# Tuning a nanobody against a bacterial HEPN domain protein

The nanobody covers a mostly helical surface of a bacterial HEPN domain-containing protein, where small alanines lie among leucines, aromatic rings and charged side chains.

Target: MSQTEIRALLEKAKASLAAAQTLLREGYDDFAASRGYYAMFYVAEALLLALGHSYSKHAAVIAAFGREYAKTGVLDPKFHRLLLDAYRIRNVGDYEIGTPVPKEKAEDICHWAAEFIQAAETYLSKKSSSE

Starting nanobody: QVQLVESGGGLVQAGGSLRLSCTASGYLKNPGMLAWYRQAPGKERELVAAIDMEGEPVYADSVKGRFTISRDNTKNTVSLQMDSLKPEDTAVYYCNAVTTYDGSFKGRSFWGQGTQVTVSS

Predicted starting complex, target first:
């Protein structure tokens, strides 16, 4: 079963968020945004793995999460928008030297990640109970 | 108790190389970040390089192209290869790990005692 792998992905998400919050506190906003995005990405991977799906590309994970969880209303559709926003912000910071991620955007990503982790854990705990 | 132990510091001439290593002396659960910081006398500590669980590195602008961070997840070891060293790289270098505990997303930071790097002109 994939329960061990699902838990590992959620632990990766929490570890990435902890790193992001540390970096944000220390004023490393670009790095914080990157770690915050990965926290959200690992949540999306965990949720997709709960459906027996896995993908090798970031865009495929994001699209599949949108299709399976947001469009269906299983989770709040905002999480697909927020994940896509975080992905775009991370790409700007990674590829455009001299265009720093604003502090408020890095803060937003960390808040989005915390909320997304909580939503995913709530959903997955209910799914386990109904089995 | 987890302790981080640095090694590899020393005195080197400008243009030279050093390799720093840092190993955890206990169980370090799922570190989301391993990093090197440095602090020169009278200055604030600054991030030099960090690496995540997937091996994705980030570098301070001042060291890009000269320093390389790497990790070995099986040994909880992080290394910093420092090439083309300059006198302004002189500092105490600290190993850092950020982990979670008890399933929360609140992180806990562990620090080594530091290793001195001195680059003479």
């Amino acid at each position: 079963m994939s329960q061990t792998e699902i838990r590992a992905l959620l632990e990766k998400a929490k570890a990435s968020l902890a790193a992001a919050q540390t970096l944000l506190r220390e004023g490393y906003d670009d790095f914080a945004a990157s770690r915050g995005y990965y926290a959200m990405f690992y949540v999306a991977e965990a949720l997709l793995l709960a459906l027996g799906h896995s993908y090798s590309k970031h865009a495929a994970v994001i699209a599949a999460f949108g299709r399976e969880y947001a469009k269906t209303g299983v989770l709040d559709p905002k999480f697909h928008r927020l994940l896509l926003d975080a992905y775009r912000i991370r790409n700007v910071g990674d590829y455009e030297i001299g265009t720093p991620v604003p502090k408020e955007k890095a803060e937003d990503i960390c808040h989005w990640a915390a909320e997304f982790i909580q939503a995913a854990e709530t959903y997955l705990s209910k799914k386990s109970s109904s089995e | 108790q987890v302790q981080l132990v640095e090694s590899g510091g020393g005195l080197v001439q400008a243009g030279g190389s050093l390799r720093l290593s840092c190993t955890a002396s206990g169980y370090l659960k799922n570190p989301g970040m391993l990093a090197w910081y440095r602090q020169a006398p009278g200055k604030e500590r600054e991030l030099v390089a960090a690496i995540d669980m997937e091996g994705e590195p980030v570098y301070a602008d001042s060291v890009k192209g000269r320093f390389t961070i790497s990790r070995d997840n099986t040994k909880n070891t992080v290394s910093l290869q420092m090439d083309s060293l300059k006198p302004e790289d002189t500092a105490v270098y600290y190993c850092n790990a950020v982990t979670t505990y008890d399933g929360s997303f609140k992180g806990r930071s562990f620090w080594g005692q530091g290793t001195q790097v001195t680059v003479s002109s």

Numbering runs sequentially along each chain, without an antibody scheme. All structures and changes in binding are computed, not measured. Each mutant is compared with the parent, the best design so far.

## 1. Position 56

Swapping E to R at position 56, in CDR2, raises predicted affinity. The glutamate only grazed the target's Y38. Arginine lies against target F31 and forms a salt bridge with D94, gains that apparently outweigh its closeness to the target's positive R35. The binder's V58 also picks up target L23 and Y28. This mutant becomes the parent.

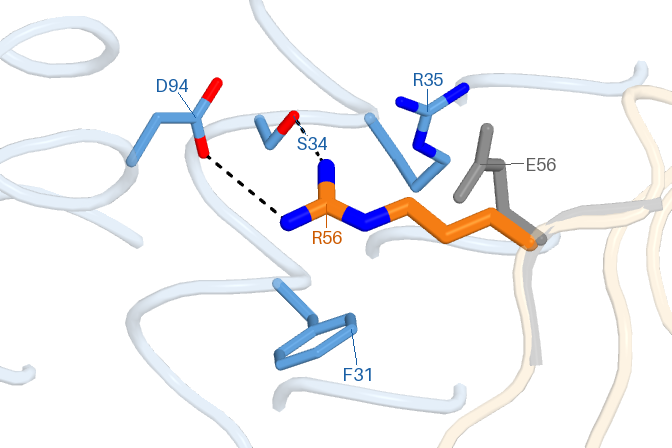
E to R at position 56, with the old binder overlaid on the new pose: old side chain gray, new one orange, and target F31, S34, R35 and D94 blue. Only one of the repeated predictions is pictured each time, with dashes for its possible hydrogen bonds; the discussion ignores those that don't recur across predictions.

## 2. Positions 32, 53 and 98

With G to L at position 32, M to I at 53 and V to P at 98, the mutant scores far below the parent. No reliable binding pose emerges. In the parent, G32 skims target A15 and A19, M53 rests against K12 and A15, and V98 covers A18. Any of the swaps could disturb this fit along the helix.

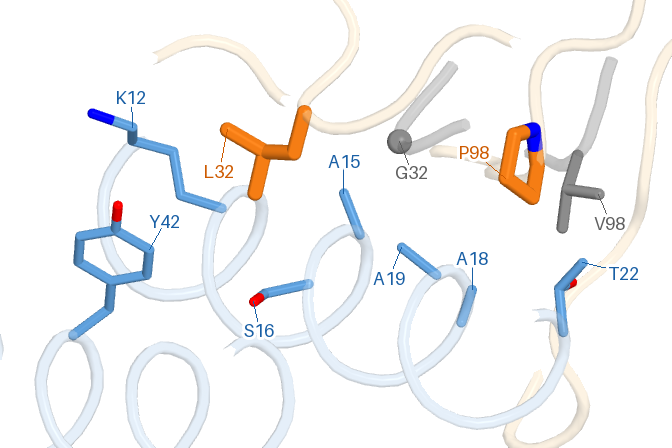
G to L at position 32 and V to P at 98, with target A15, A18, A19 and T22.

## 3. Positions 54 and 59

E to P at position 54 and Y to F at 59 send predicted affinity sharply down, leaving the pose uncertain. The binder's E54 had a salt bridge to target K12 and a hydrogen bond to Y42, while Y59 only brushed Y28. Proline can make neither side-chain bond and constrains the backbone, so it is the likelier cause, though it is not tested alone.

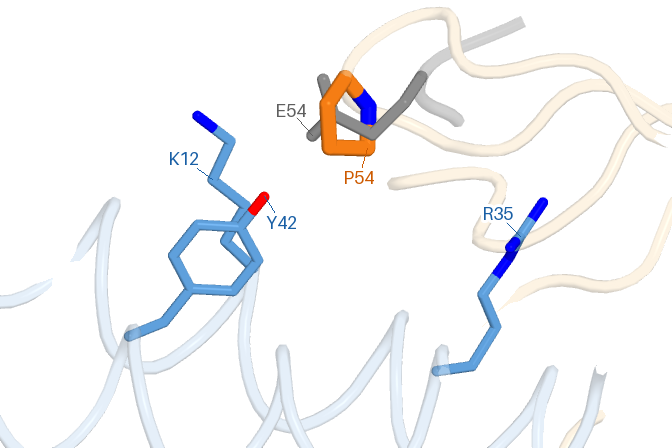
E to P at position 54, with target K12, R35 and Y42.

## 4. Positions 54 and 56

Combining E to D at position 54 with R to I at 56 leaves predicted affinity about level. The shorter acid trades target K12 and Y42 for a salt bridge with R35. Isoleucine keeps the contact with target F31, shedding both the D94 bridge and the like charge beside R35. Gains and losses may cancel, and the parent stays.

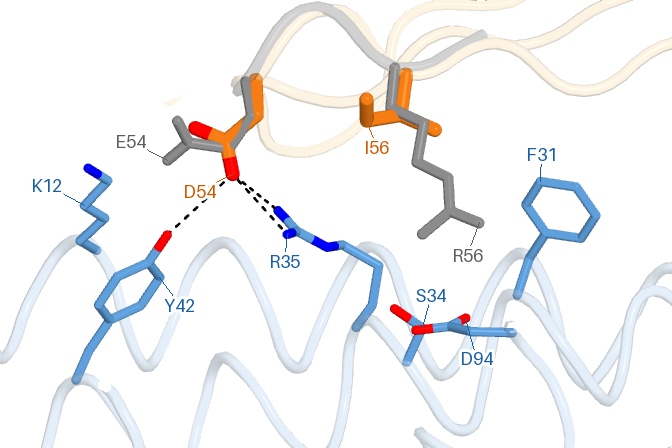
E to D at position 54 and R to I at 56, with target K12, F31, R35, Y42 and D94.

## 5. Positions 30, 52 and 56

The mutant with N to M at position 30, D to E at 52 and R to D at 56 scores below the parent. Methionine loses the hydrogen bond to target E11, and aspartate gives up F31 and D94, although E52 still pairs with R35. The pose shifts, breaking the hydrogen bond from binder Y37 to target E26. A new salt bridge from binder R45 to E26 seems insufficient to compensate.

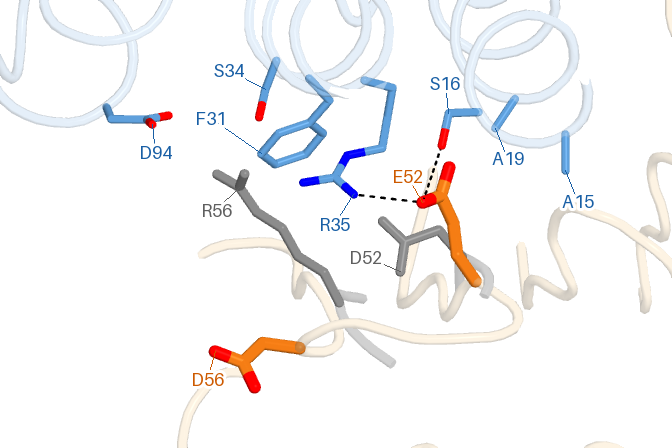
D to E at position 52 and R to D at 56, with target F31, R35 and D94.

## 6. Positions 52, 58 and 59

Predicted affinity falls steeply with D to R at position 52, V to L at 58 and Y to R at 59. The complex cannot be modelled with confidence. The binder's D52 paired with target R35, so arginine here plausibly turns attraction into repulsion. Leucine might also crowd the target's L23, Y28 and F31, where valine fitted.

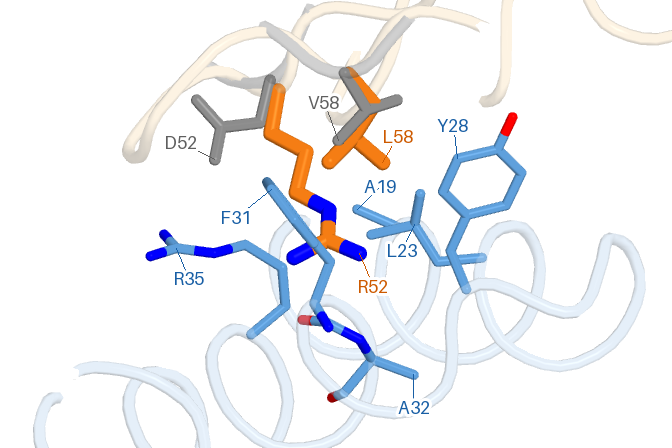
D to R at position 52 and V to L at 58, overlaid on the parent's pose, with target L23, Y28, F31 and R35.

## 7. Position 32

On its own, G to L at position 32 scores far below the parent, with no dependable pose. This CDR1 glycine makes little contact with target A15 and A19, but it may leave no room for a side chain. The swap is enough to explain mutant 2, so the other two swaps there remain unjudged.

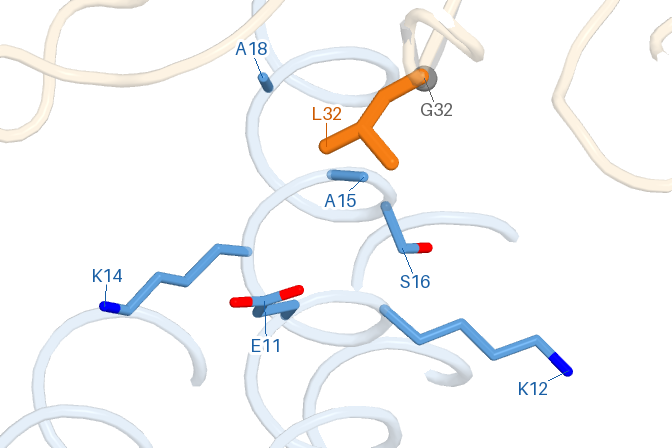
G to L at position 32, overlaid on the parent's pose, with target K12, A15, S16 and A18.

## 8. Positions 30, 32 and 58

N to K at position 30, G to M at 32 and V to M at 58 together bring a large fall in predicted affinity. Again no convincing pose is found. The mutant replaces the hydrogen-bond partner of target E11, adds bulk beside A15 and lengthens the side chain facing L23, Y28 and F31. Losing the glycine is a suspect, but the effects cannot be separated.

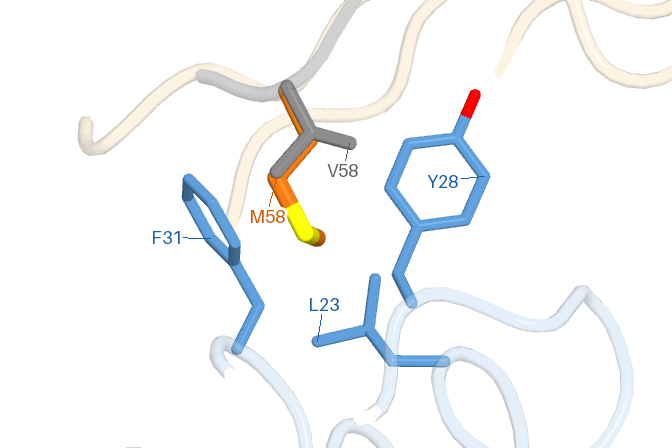
V to M at position 58, overlaid on the parent's pose, with target L23, Y28 and F31.

## 9. Position 32

When G to N at position 32 is the only swap, predicted affinity falls a long way. The binder has no well-defined placement. A polar side chain thus fares like leucine beside target A15 and A19, suggesting that space, or glycine's backbone freedom, matters more than polarity.

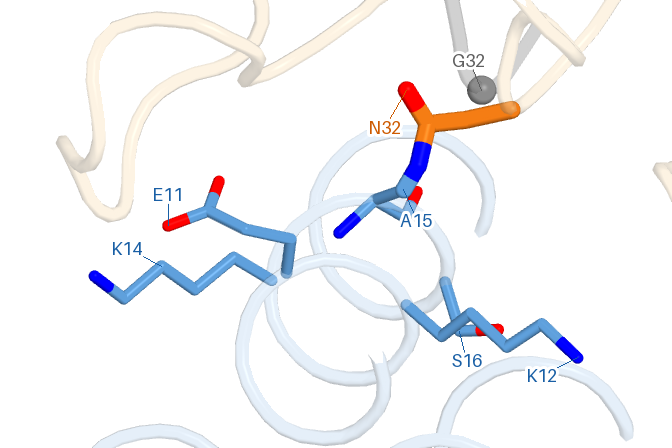
G to N at position 32, with target E11, K12, A15 and S16.

## 10. Position 56

R to K at position 56 lowers predicted affinity. Lysine keeps the salt bridge to target D94 and the like charge near R35, but loses F31, and the binder's V58 lets go of target L23. Charge alone apparently does not reproduce what arginine's broad, flat end provides in this pose.

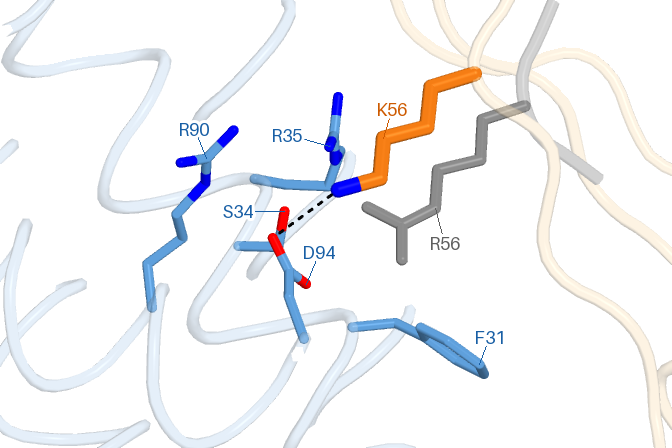
R to K at position 56, with target F31, R35 and D94.

## 11. Position 56

The swap of R to L at position 56 scores below the parent. Leucine merely brushes target R35 and holds neither F31 nor D94. Isoleucine did reach F31 in mutant 4, alongside another swap, so meeting that ring may count for more than being hydrophobic.

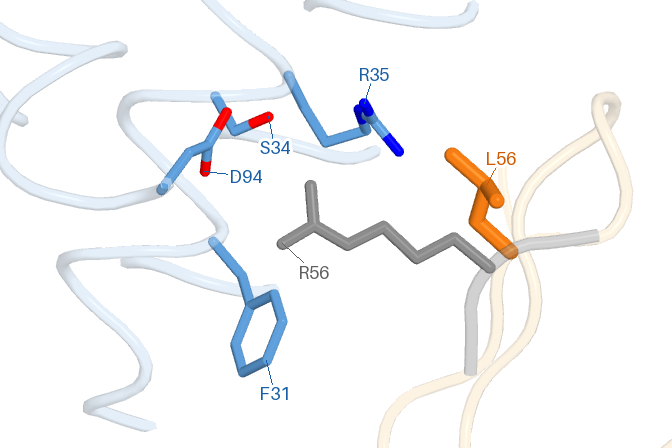
R to L at position 56, with target F31, R35 and D94.

## 12. Positions 52, 57 and 58

With D to N at position 52, P to I at 57 and V to A at 58, predicted affinity falls heavily. No trustworthy pose remains. Asparagine lacks the charge that paired with target R35, alanine offers less surface to L23, Y28 and F31, and removing proline may loosen CDR2. Each could contribute.

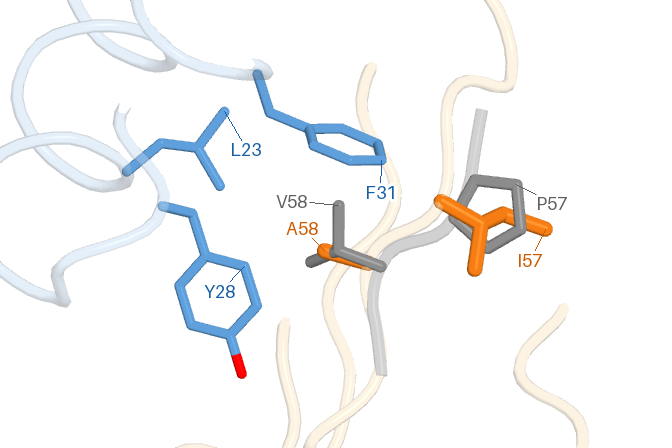
P to I at position 57 and V to A at 58, overlaid on the parent's pose, with target L23, Y28 and F31.

## 13. Positions 56, 58 and 105

R to K at position 56, V to S at 58 and F to M at 105 yield a mutant that scores above the parent. The pose shifts. K56 leaves target F31 and D94 for Y38 and a backbone hydrogen bond with R35. S58 keeps F31 and exchanges L23 and Y28 for hydrogen bonds to target S34 and R35. In CDR3, M105 retains target I117 and meets K14 instead of L17 and A114.

Lysine alone lowered predicted affinity, so its effect probably depends on its company. All three swaps pass into the new parent.

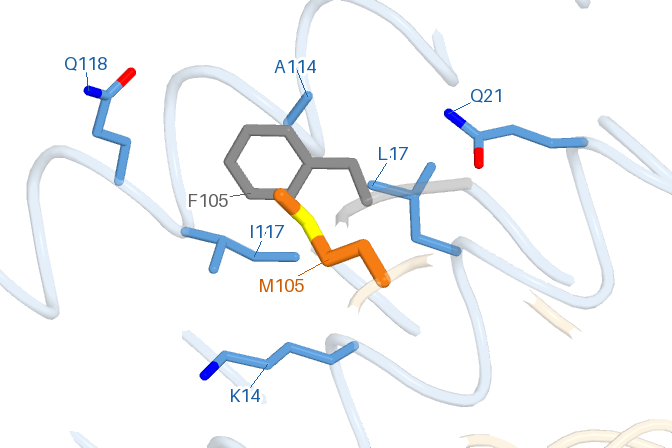
F to M at position 105, with target K14, L17, A114 and I117.

## 14. Position 102

Predicted affinity falls with D to Y at position 102. The CDR3 aspartate had no lasting target contact, whereas tyrosine rests against the target's E11. The contacts do not explain the loss.

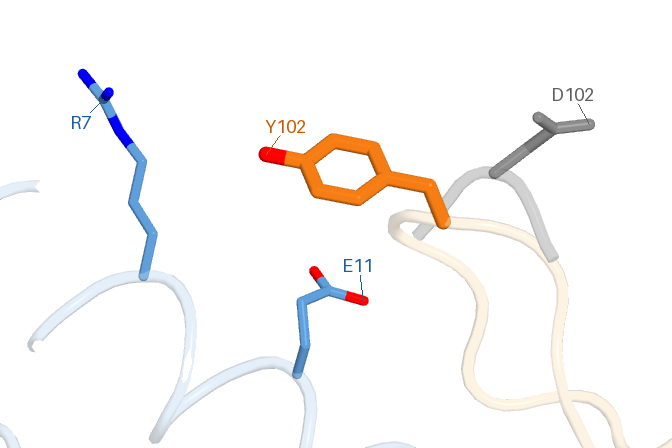
D to Y at position 102, with target R7 and E11.

## 15. Positions 33 and 58

M to L at position 33 and S to V at 58 lift predicted affinity above the parent's. Leucine keeps target A19 and L23 and adds T22. The restored valine gives up serine's hydrogen bonds to lie against target Y28 and F31. As the pose shifts, binder M53 gains target A15 and S16, while binder L47 and A50 lose F31. A closer nonpolar fit may explain the rise, though neither swap is isolated. Both are carried forward.

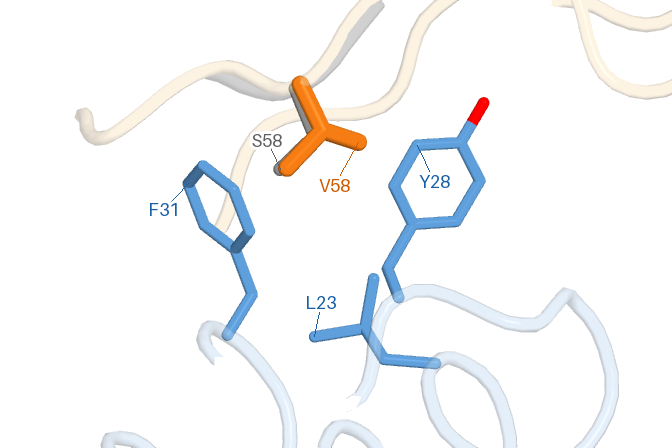
S to V at position 58, with the old binder overlaid on the new pose and target L23, Y28 and F31.

## 16. Position 32

After G to V at position 32, the mutant scores far below the parent. Valine does contact target A15, but the binder's M53, V98 and T100 lose S16, A18 and K14, respectively. The side chain seems to wedge the binder away from the helix, consistent with the other swaps at this position.

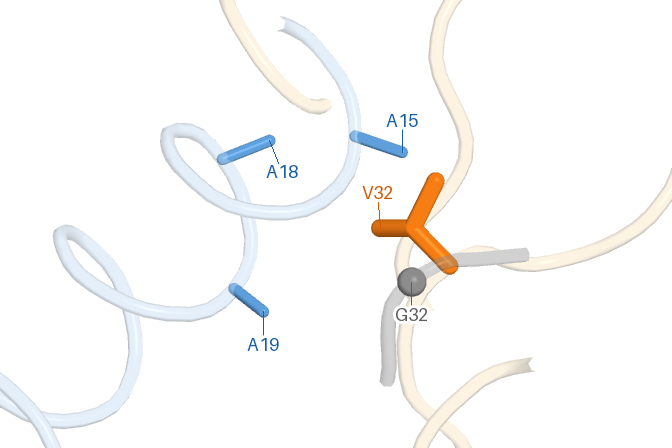
G to V at position 32, with target A15, A18 and A19.

## What the predictions favor

Mutant 15 is the best design overall: QVQLVESGGGLVQAGGSLRLSCTASGYLKNPGLLAWYRQAPGKERELVAAIDMEGKPVYADSVKGRFTISRDNTKNTVSLQMDSLKPEDTAVYYCNAVTTYDGSMKGRSFWGQGTQVTVSS

It carries M to L at position 33, E to K at 56 and F to M at 105. Its predicted affinity is far above the starting design's, and its interface is modelled with moderate confidence.

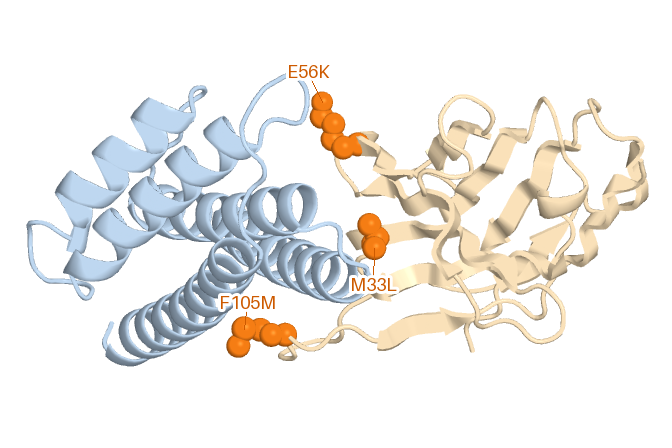
The final complex, with the target pale blue, the binder pale orange and side chains that differ from the start as orange spheres.

The predictions favor a close, largely nonpolar fit along the target's helix: binder L33 against A19, T22 and L23, M53 against K12, A15 and S16, V98 against A18 and T22, and T100 against K14. The flexible M105 spans target K14, L17, A114 and I117, while L47 and the compact V58 cover the patch around target Y28.

Polar partners complete the modelled interface. An acid at binder position 52 pairs with target R35, and binder N30, Y37 and E54 hydrogen-bond to the target's E11 backbone, E26 and Y42, respectively. Position 56 depends on context: arginine does best among the single swaps, and the final lysine is not among the main contacts.

The clearest thing to avoid is a side chain at position 32, where the predictions favor glycine over every replacement tried. Tyrosine at 102 is also disfavored. Removing the acid at 52 or placing proline at 54 looks risky too, though that evidence comes only from combined swaps.